Nanobody design against enamine/imine deaminase

Target, enamine/imine deaminase: MTVTHHDSNARMSQITVHNGTVYLAGQVPSDPSADMRGQTEQVLARIDDLLARAGTSKAQLIAAQIWVTSMAEFDQMNAAWDSWVVPGRPPVRAAVEAKLAKPEWKVEIMVTAALPEG

Starting nanobody (numbered sequentially, not by an antibody scheme): QVQLQESGGGLVQPGGSLRLSCAASGFTIEDYTSYWVRQAPEKGLEWVSTIFEGGGRTYYKESVKGRFTVSRDNAKNTLYLQMNSLKPEDAAQYYCATVDTEDYEYYETYRGQGTQVTVSS

All structures and binding effects here were predicted from computer models of the interface, not measured.

Trial 1. For T33I/E53W/Y107M, the predicted change in binding was a large decrease. In the starting nanobody, T33 in CDR1 hydrogen-bonded to target R46, and E53 in CDR2 formed salt bridges with target R46 and R53. Y107 in CDR3 lay against target W105 and made a backbone hydrogen bond to target K102. The variant could not be placed reliably. Stripping the target's arginines of polar partners was a plausible cause, though the edits were not tested separately.

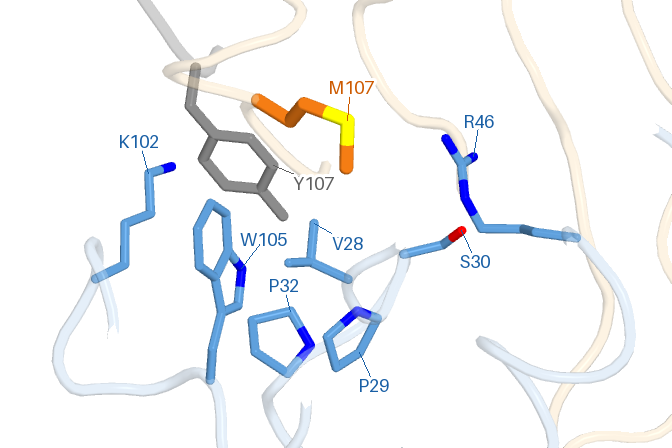
Binder edit Y107M, with the old side chain in gray, the new one in orange, and target residues including V28, K102 and W105 in blue. Dashes in these pictures mark polar contacts in a single prediction; only those that persist from model to model count as bonds in the text.

Trial 2. What T101D did to predicted binding was weaken it. Binder T101, in CDR3, had only grazed target R46. An aspartate might seem a natural partner for that arginine, but no dependable model of the complex emerged. The edit put a negative charge directly beside binder E102, and the neighboring acids may have unsettled the loop.

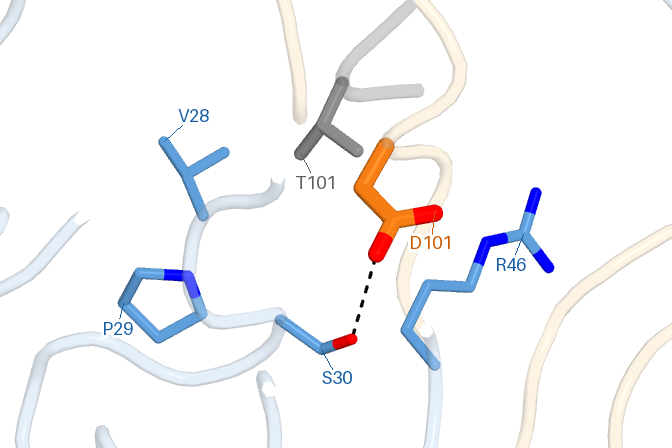
Binder edit T101D, shown with target V28, P29, S30 and R46.

Trial 3. Y107R probably made no difference to binding, according to the prediction. The arginine kept the backbone hydrogen bond to target K102, which needs no particular side chain, but lost the tyrosine's contact with target W105. The aromatic ring therefore seemed dispensable in this setting. The starting nanobody remained the working design.

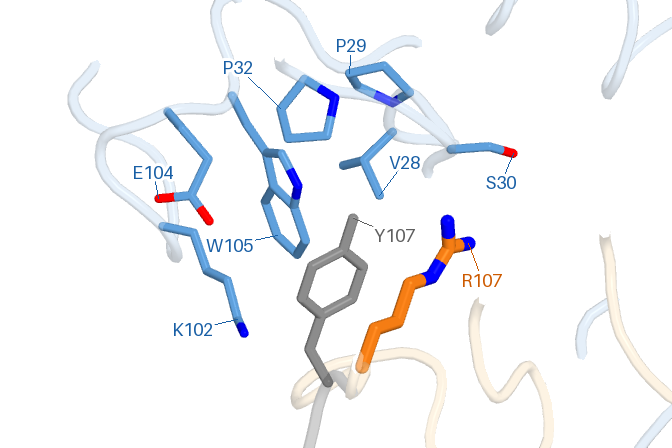
Binder edit Y107R among target residues including V28, P29, K102 and W105.

Trial 4. The takeaway for F52W was that modelled binding deteriorated sharply. Binder F52, in CDR2, had rested against A45, R46 and D49 on a target helix. With tryptophan there, the nanobody's position became uncertain. Both side chains are aromatic, so the likeliest reading was that the larger indole did not fit the space the phenyl ring had occupied.

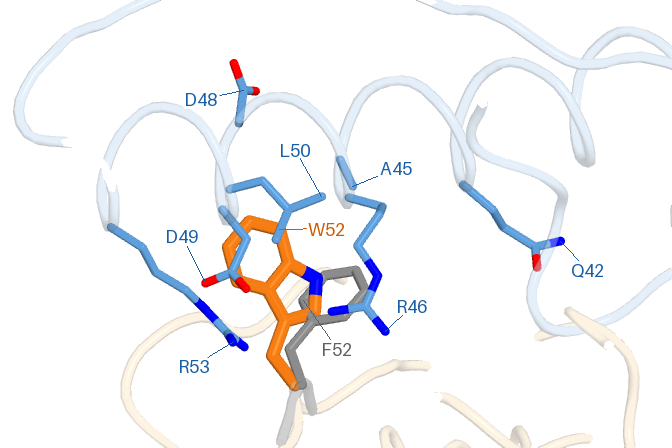
Binder edit F52W laid onto the earlier design's pose, with target A45, R46, D49 and their neighbors.

Trial 5. With T33Y/F52R/R57K, predicted binding fell far below that of the working design. Binder T33 had hydrogen-bonded to target R46, binder F52 had covered the helix, and binder R57, in CDR2, had formed a salt bridge with target D49. The new contacts could not be established. An arginine at binder position 52 would bring positive charge close to target R46, but the bulky tyrosine or the shorter lysine could also have contributed.

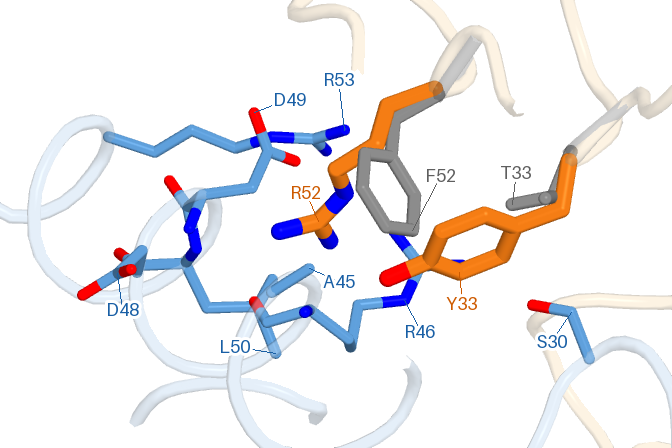
Binder edits F52R and T33Y laid onto the earlier design's pose, near target S30, A45, R46, D49 and R53.

Trial 6. For T101D/E102N/Y107R, the computed change in binding was a large increase, and this CDR3 variant became the working design. Binder D101 hydrogen-bonded to target S30 and sat against target R46. Where binder E102 had only brushed target N9, N102 met target Q14 and hydrogen-bonded to target R46. Binder R107 lay along target V28 and W105. Elsewhere, binder Y59 gained a hydrogen bond to the backbone of target D49, and binder Y104 reached target A101. Neither T101D nor Y107R had helped alone. Removing the charge at binder position 102 may have let the aspartate settle, but E102N was never tried alone, so the gain could be assigned only to the combination.

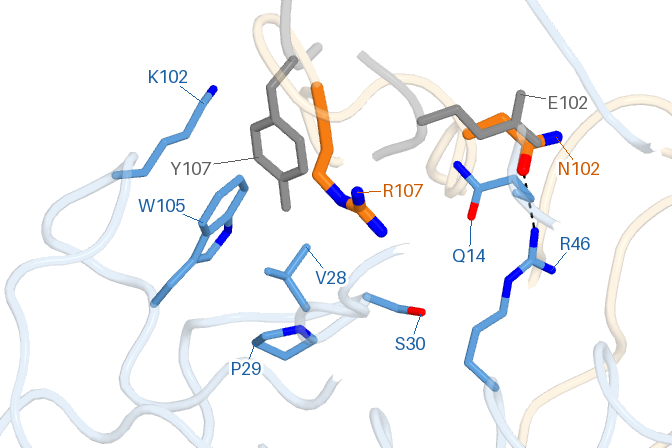
Binder edits Y107R and E102N, with target residues including Q14, V28, R46 and W105.

Trial 7. The effect of N102D was to weaken predicted binding. Binder D102 stayed against target Q14 and replaced the hydrogen bond to target R46 with a salt bridge. Binder D101 also gained a salt bridge to that arginine, while R111 in the binder framework lost a hydrogen bond to target S33. The added charge pairing thus brought no net benefit. As in trial 2, adjacent acids at binder positions 101 and 102 may have repelled each other or been costly to remove from water.

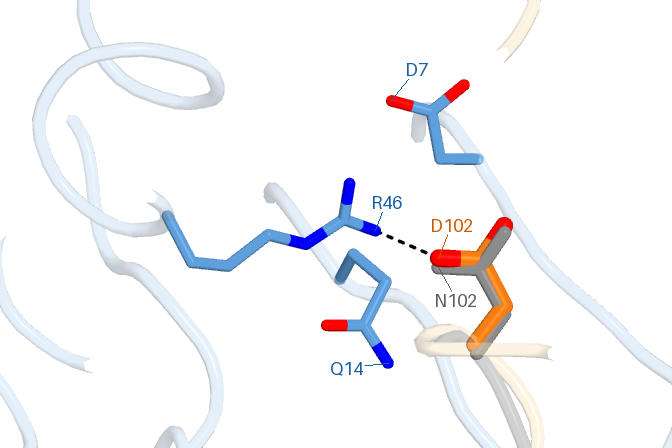
Binder edit N102D beside target D7, Q14 and R46.

Trial 8. T58P probably left binding about where it was, as modelled, and was not carried forward. Neither threonine nor proline at this CDR2 position made lasting contact with the target. Binder R57 no longer sat close to the like-charged target R53, but binder R107 lost its contact with target V28. These changes may have offset each other, or both may have mattered little.

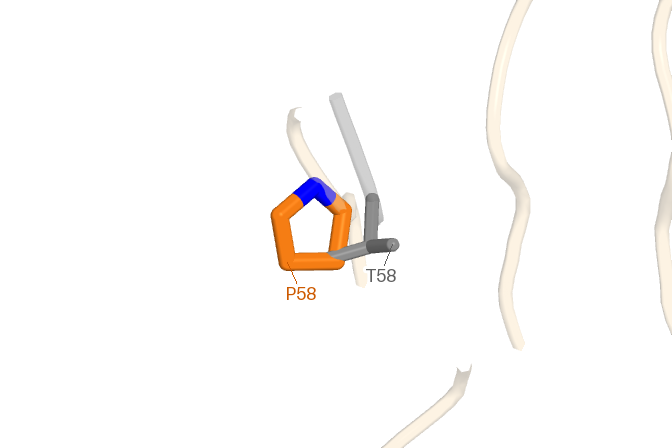
Binder edit T58P, with no target residue near enough to draw.

Trial 9. For V99A, the upshot was a steep decline in predicted binding. Binder V99, in CDR3, had pressed against target S30, and the alanine variant gave no trustworthy arrangement of the two proteins. The loss was large for so modest a contact. The branched valine may have both filled space against the target loop and supported the base of CDR3, which a lone methyl group would do poorly.

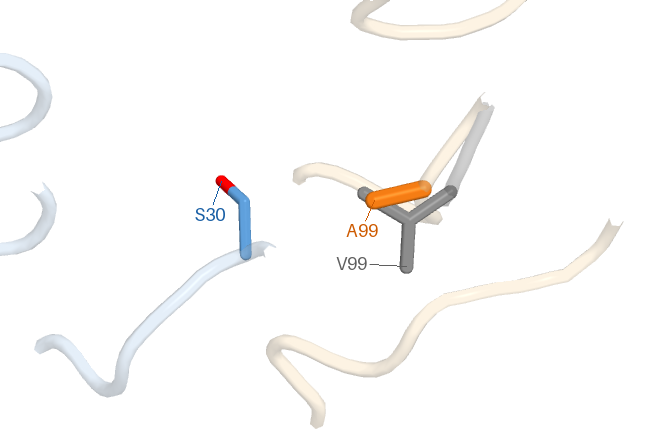
Binder edit V99A laid onto the earlier design's pose, next to target S30.

Trial 10. With D101P/N102E/R107Y, computed binding deteriorated greatly versus the working design. Binder P101 and E102 only skimmed target R46 and N9, respectively, and the hydrogen bonds from these positions to target S30 and R46 disappeared. Binder Y107 lay over target V28, P29 and S30, without the arginine's contact with target W105. Binder Y104 left target A101 and W105 for target Q14, and binder Y59 lost its hydrogen bond to the target backbone. A restored bond from binder T33 to target R46 apparently could not compensate.

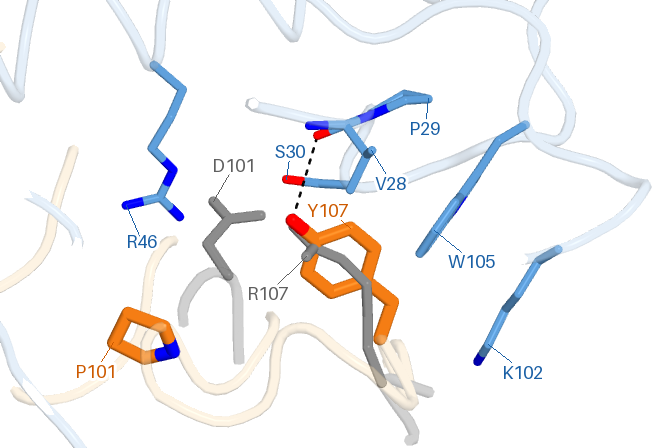
Binder edits R107Y and D101P, with target V28, P29, S30, R46, K102 and W105.

Trial 11. For Y59L, the expected change in binding was a large decrease. Binder Y59, in CDR2, had spanned target A45, D48 and D49 and hydrogen-bonded to the backbone of the last. Leucine reached only target Q42 and A45. Binder W47 also lost contact with target E41, and binder R57 with target A52. Hydrophobic character alone seemed insufficient here, since leucine lacks the tyrosine's reach, flat ring and hydroxyl.

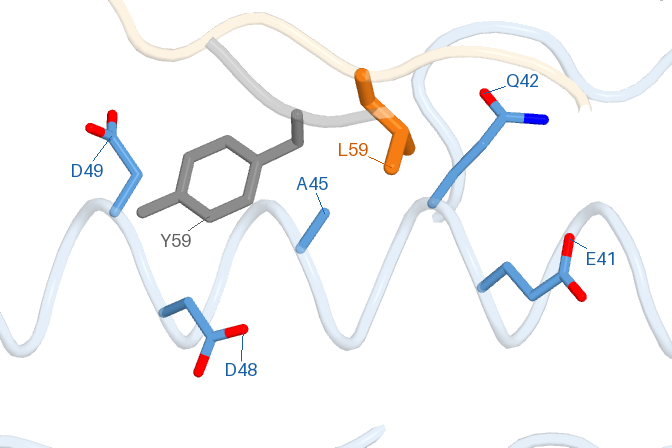
Binder edit Y59L alongside target E41, Q42, A45, D48 and D49.

Trial 12. What Y35D/Y59I/R107S did to modelled binding was weaken it severely. Binder Y35, in CDR1, had leaned on target S30 and D31, binder Y59 on the helix, and binder R107 on target V28 and W105. All became smaller, and the variant had no clear placement. The result agreed with trial 11, and an aspartate near target D31 may have added repulsion, but the share of each edit was unknown.

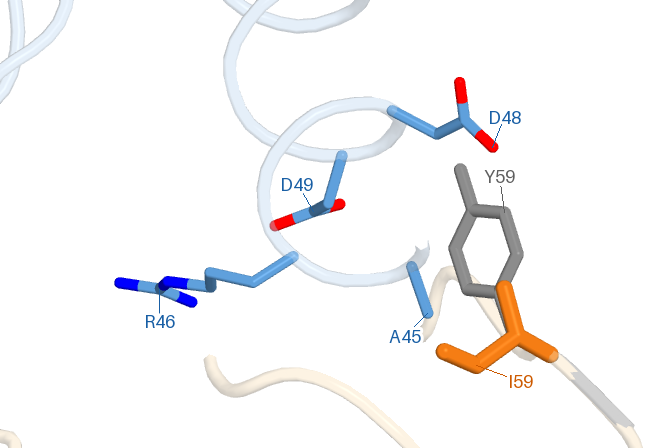
Binder edit Y59I laid onto the earlier design's pose, with target A45, R46, D48 and D49.

Trial 13. Y59N/N102T/R107W probably impaired binding, and by a wide predicted margin. The edits removed the binder's tyrosine ring from the target helix, replaced the amide that had engaged target Q14 and R46, and put a rigid indole where a flexible arginine had met target V28 and W105. The modelled complex was too uncertain to show new contacts. Losing binder Y59 might have been enough, though the other edits could not be judged individually.

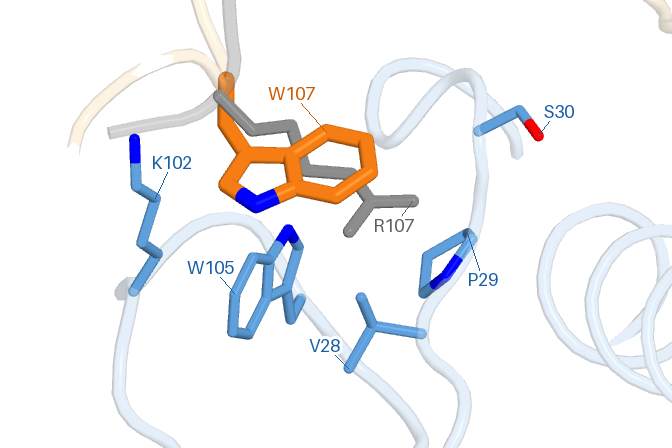
Binder edit R107W laid onto the earlier design's pose, among target V28, P29, S30, K102 and W105.

Trial 14. The takeaway for F52Y/E53D/D101Y was that predicted binding became much weaker. Binder F52, E53 and D101 had all converged on target R46, with E53 also holding target R53 and D101 bonding to target S30. No reliable geometry was obtained for the variant. The added hydroxyl may have crowded the helix, the shorter acid may have fallen short of the arginines, or the tyrosine in CDR3 may have been too large.

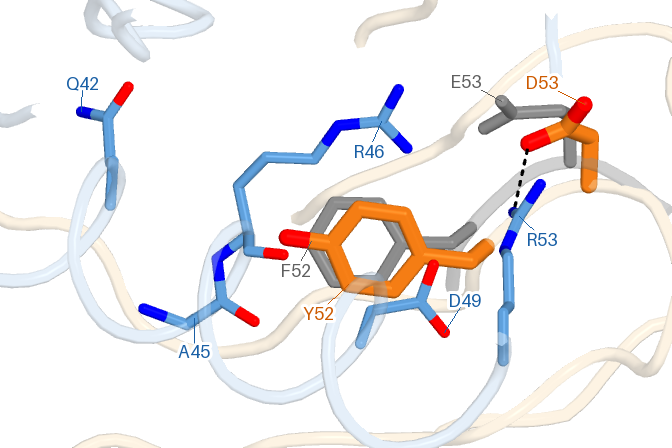
Binder edits F52Y and E53D, with target Q42, A45, R46, D49 and R53.

Trial 15. With D101P, modelled binding dropped far below that of the working design. Proline made no hydrogen bond to target S30 and hardly reached target R46. Binder N102, though unchanged, lost its hydrogen bond to target R46, and binder Y104 shifted from target A101 and W105 to target N9 and Q14. This single edit reproduced much of the disruption in trial 10, suggesting that binder position 101 helped arrange the loop. Both the missing carboxylate and proline's restricted backbone could have been responsible.

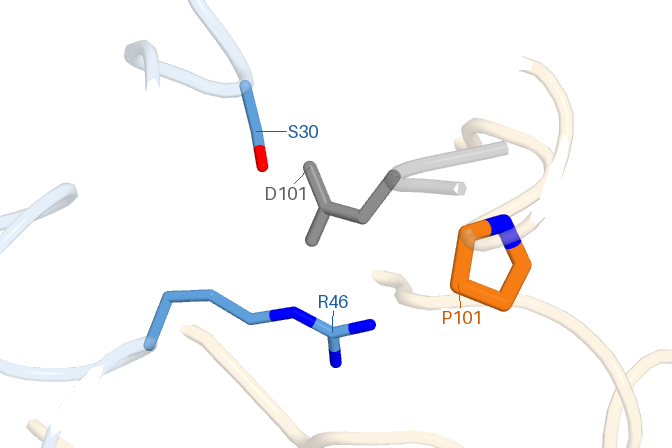
Binder edit D101P beside target S30 and R46.

Trial 16. For R107K, the predicted change in binding was a decrease. Binder R107 had nestled against target V28 and W105, whereas lysine made only glancing contact with those residues and with target P29, S30 and K102. Positive charge alone was evidently not enough. Arginine's flat guanidinium group may have supplied a useful packing surface, which would also fit its similar showing to tyrosine in trial 3.

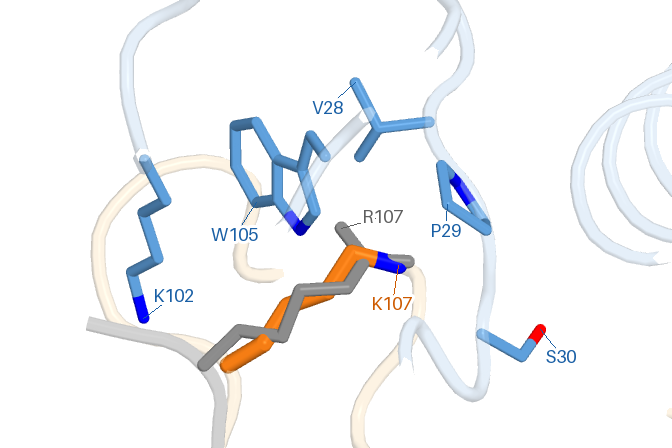
Binder edit R107K, with target V28, P29, S30, K102 and W105.

Trial 17. What E108K did to predicted binding was strengthen it, and the edit joined the working design. Neither glutamate nor lysine at this position in the binder's CDR3 touched the target consistently, so the contacts did not explain the gain. Reversing a charge in an acid-rich loop might have eased repulsion within the loop or improved longer-range attraction to the target.

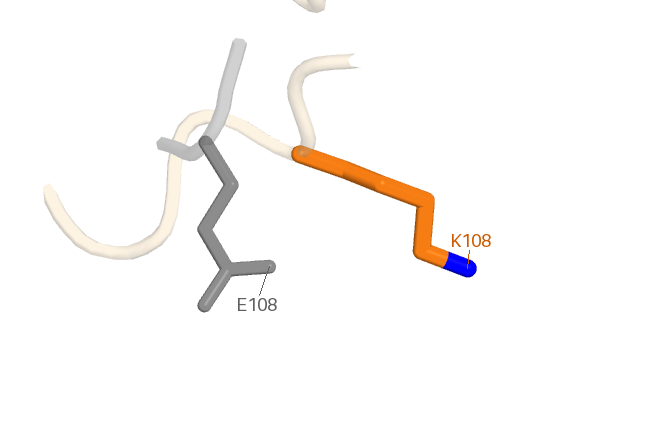
Binder edit E108K, with no target residue close enough to be shown.

The best design overall carried T101D/E102N/Y107R/E108K. It was predicted to bind far better than the starting nanobody, and its interface was modelled with confidence.

Final nanobody: QVQLQESGGGLVQPGGSLRLSCAASGFTIEDYTSYWVRQAPEKGLEWVSTIFEGGGRTYYKESVKGRFTVSRDNAKNTLYLQMNSLKPEDAAQYYCATVDDNDYEYRKTYRGQGTQVTVSS

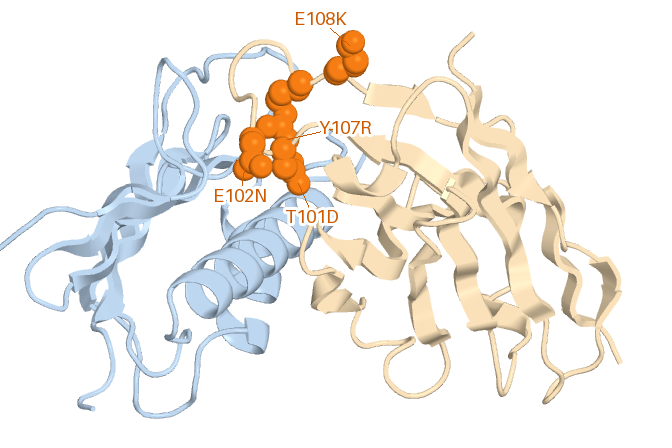
The whole final complex, with the target in pale blue, the binder in pale orange, and side chains that differ from the start as orange spheres.

Along the target helix from E41 to R53, the predictions favored aromatic residues of the right size flanked by complementary charges. Binder F52 and Y59 covered this surface, and a single edit at either was very costly. Binder E53 paired with target R46 and R53, binder R57 with target D49, and binder K61 with target E41, while binder W47 lay against target E41 and Q42. None of those surrounding positions was tested alone.

At the target's loops, the predictions favored a branched V99 and a hydrogen-bonding D101 on the binder facing target S30, followed by a neutral N102 reaching toward target Q14 and R46. At binder position 107 they preferred arginine to lysine against target V28 and W105, and at binder position 108 lysine to glutamate. The final model also showed binder Y35 and R111 engaging target D31, binder E105 pairing with target R11, and binder Y104 sitting among target M12, A101, W105 and E108.

On the binder, the predictions disfavored tryptophan at 52, an aliphatic side chain at 59, alanine at 99, proline at 101, and acids at both 101 and 102, even where these added salt bridges.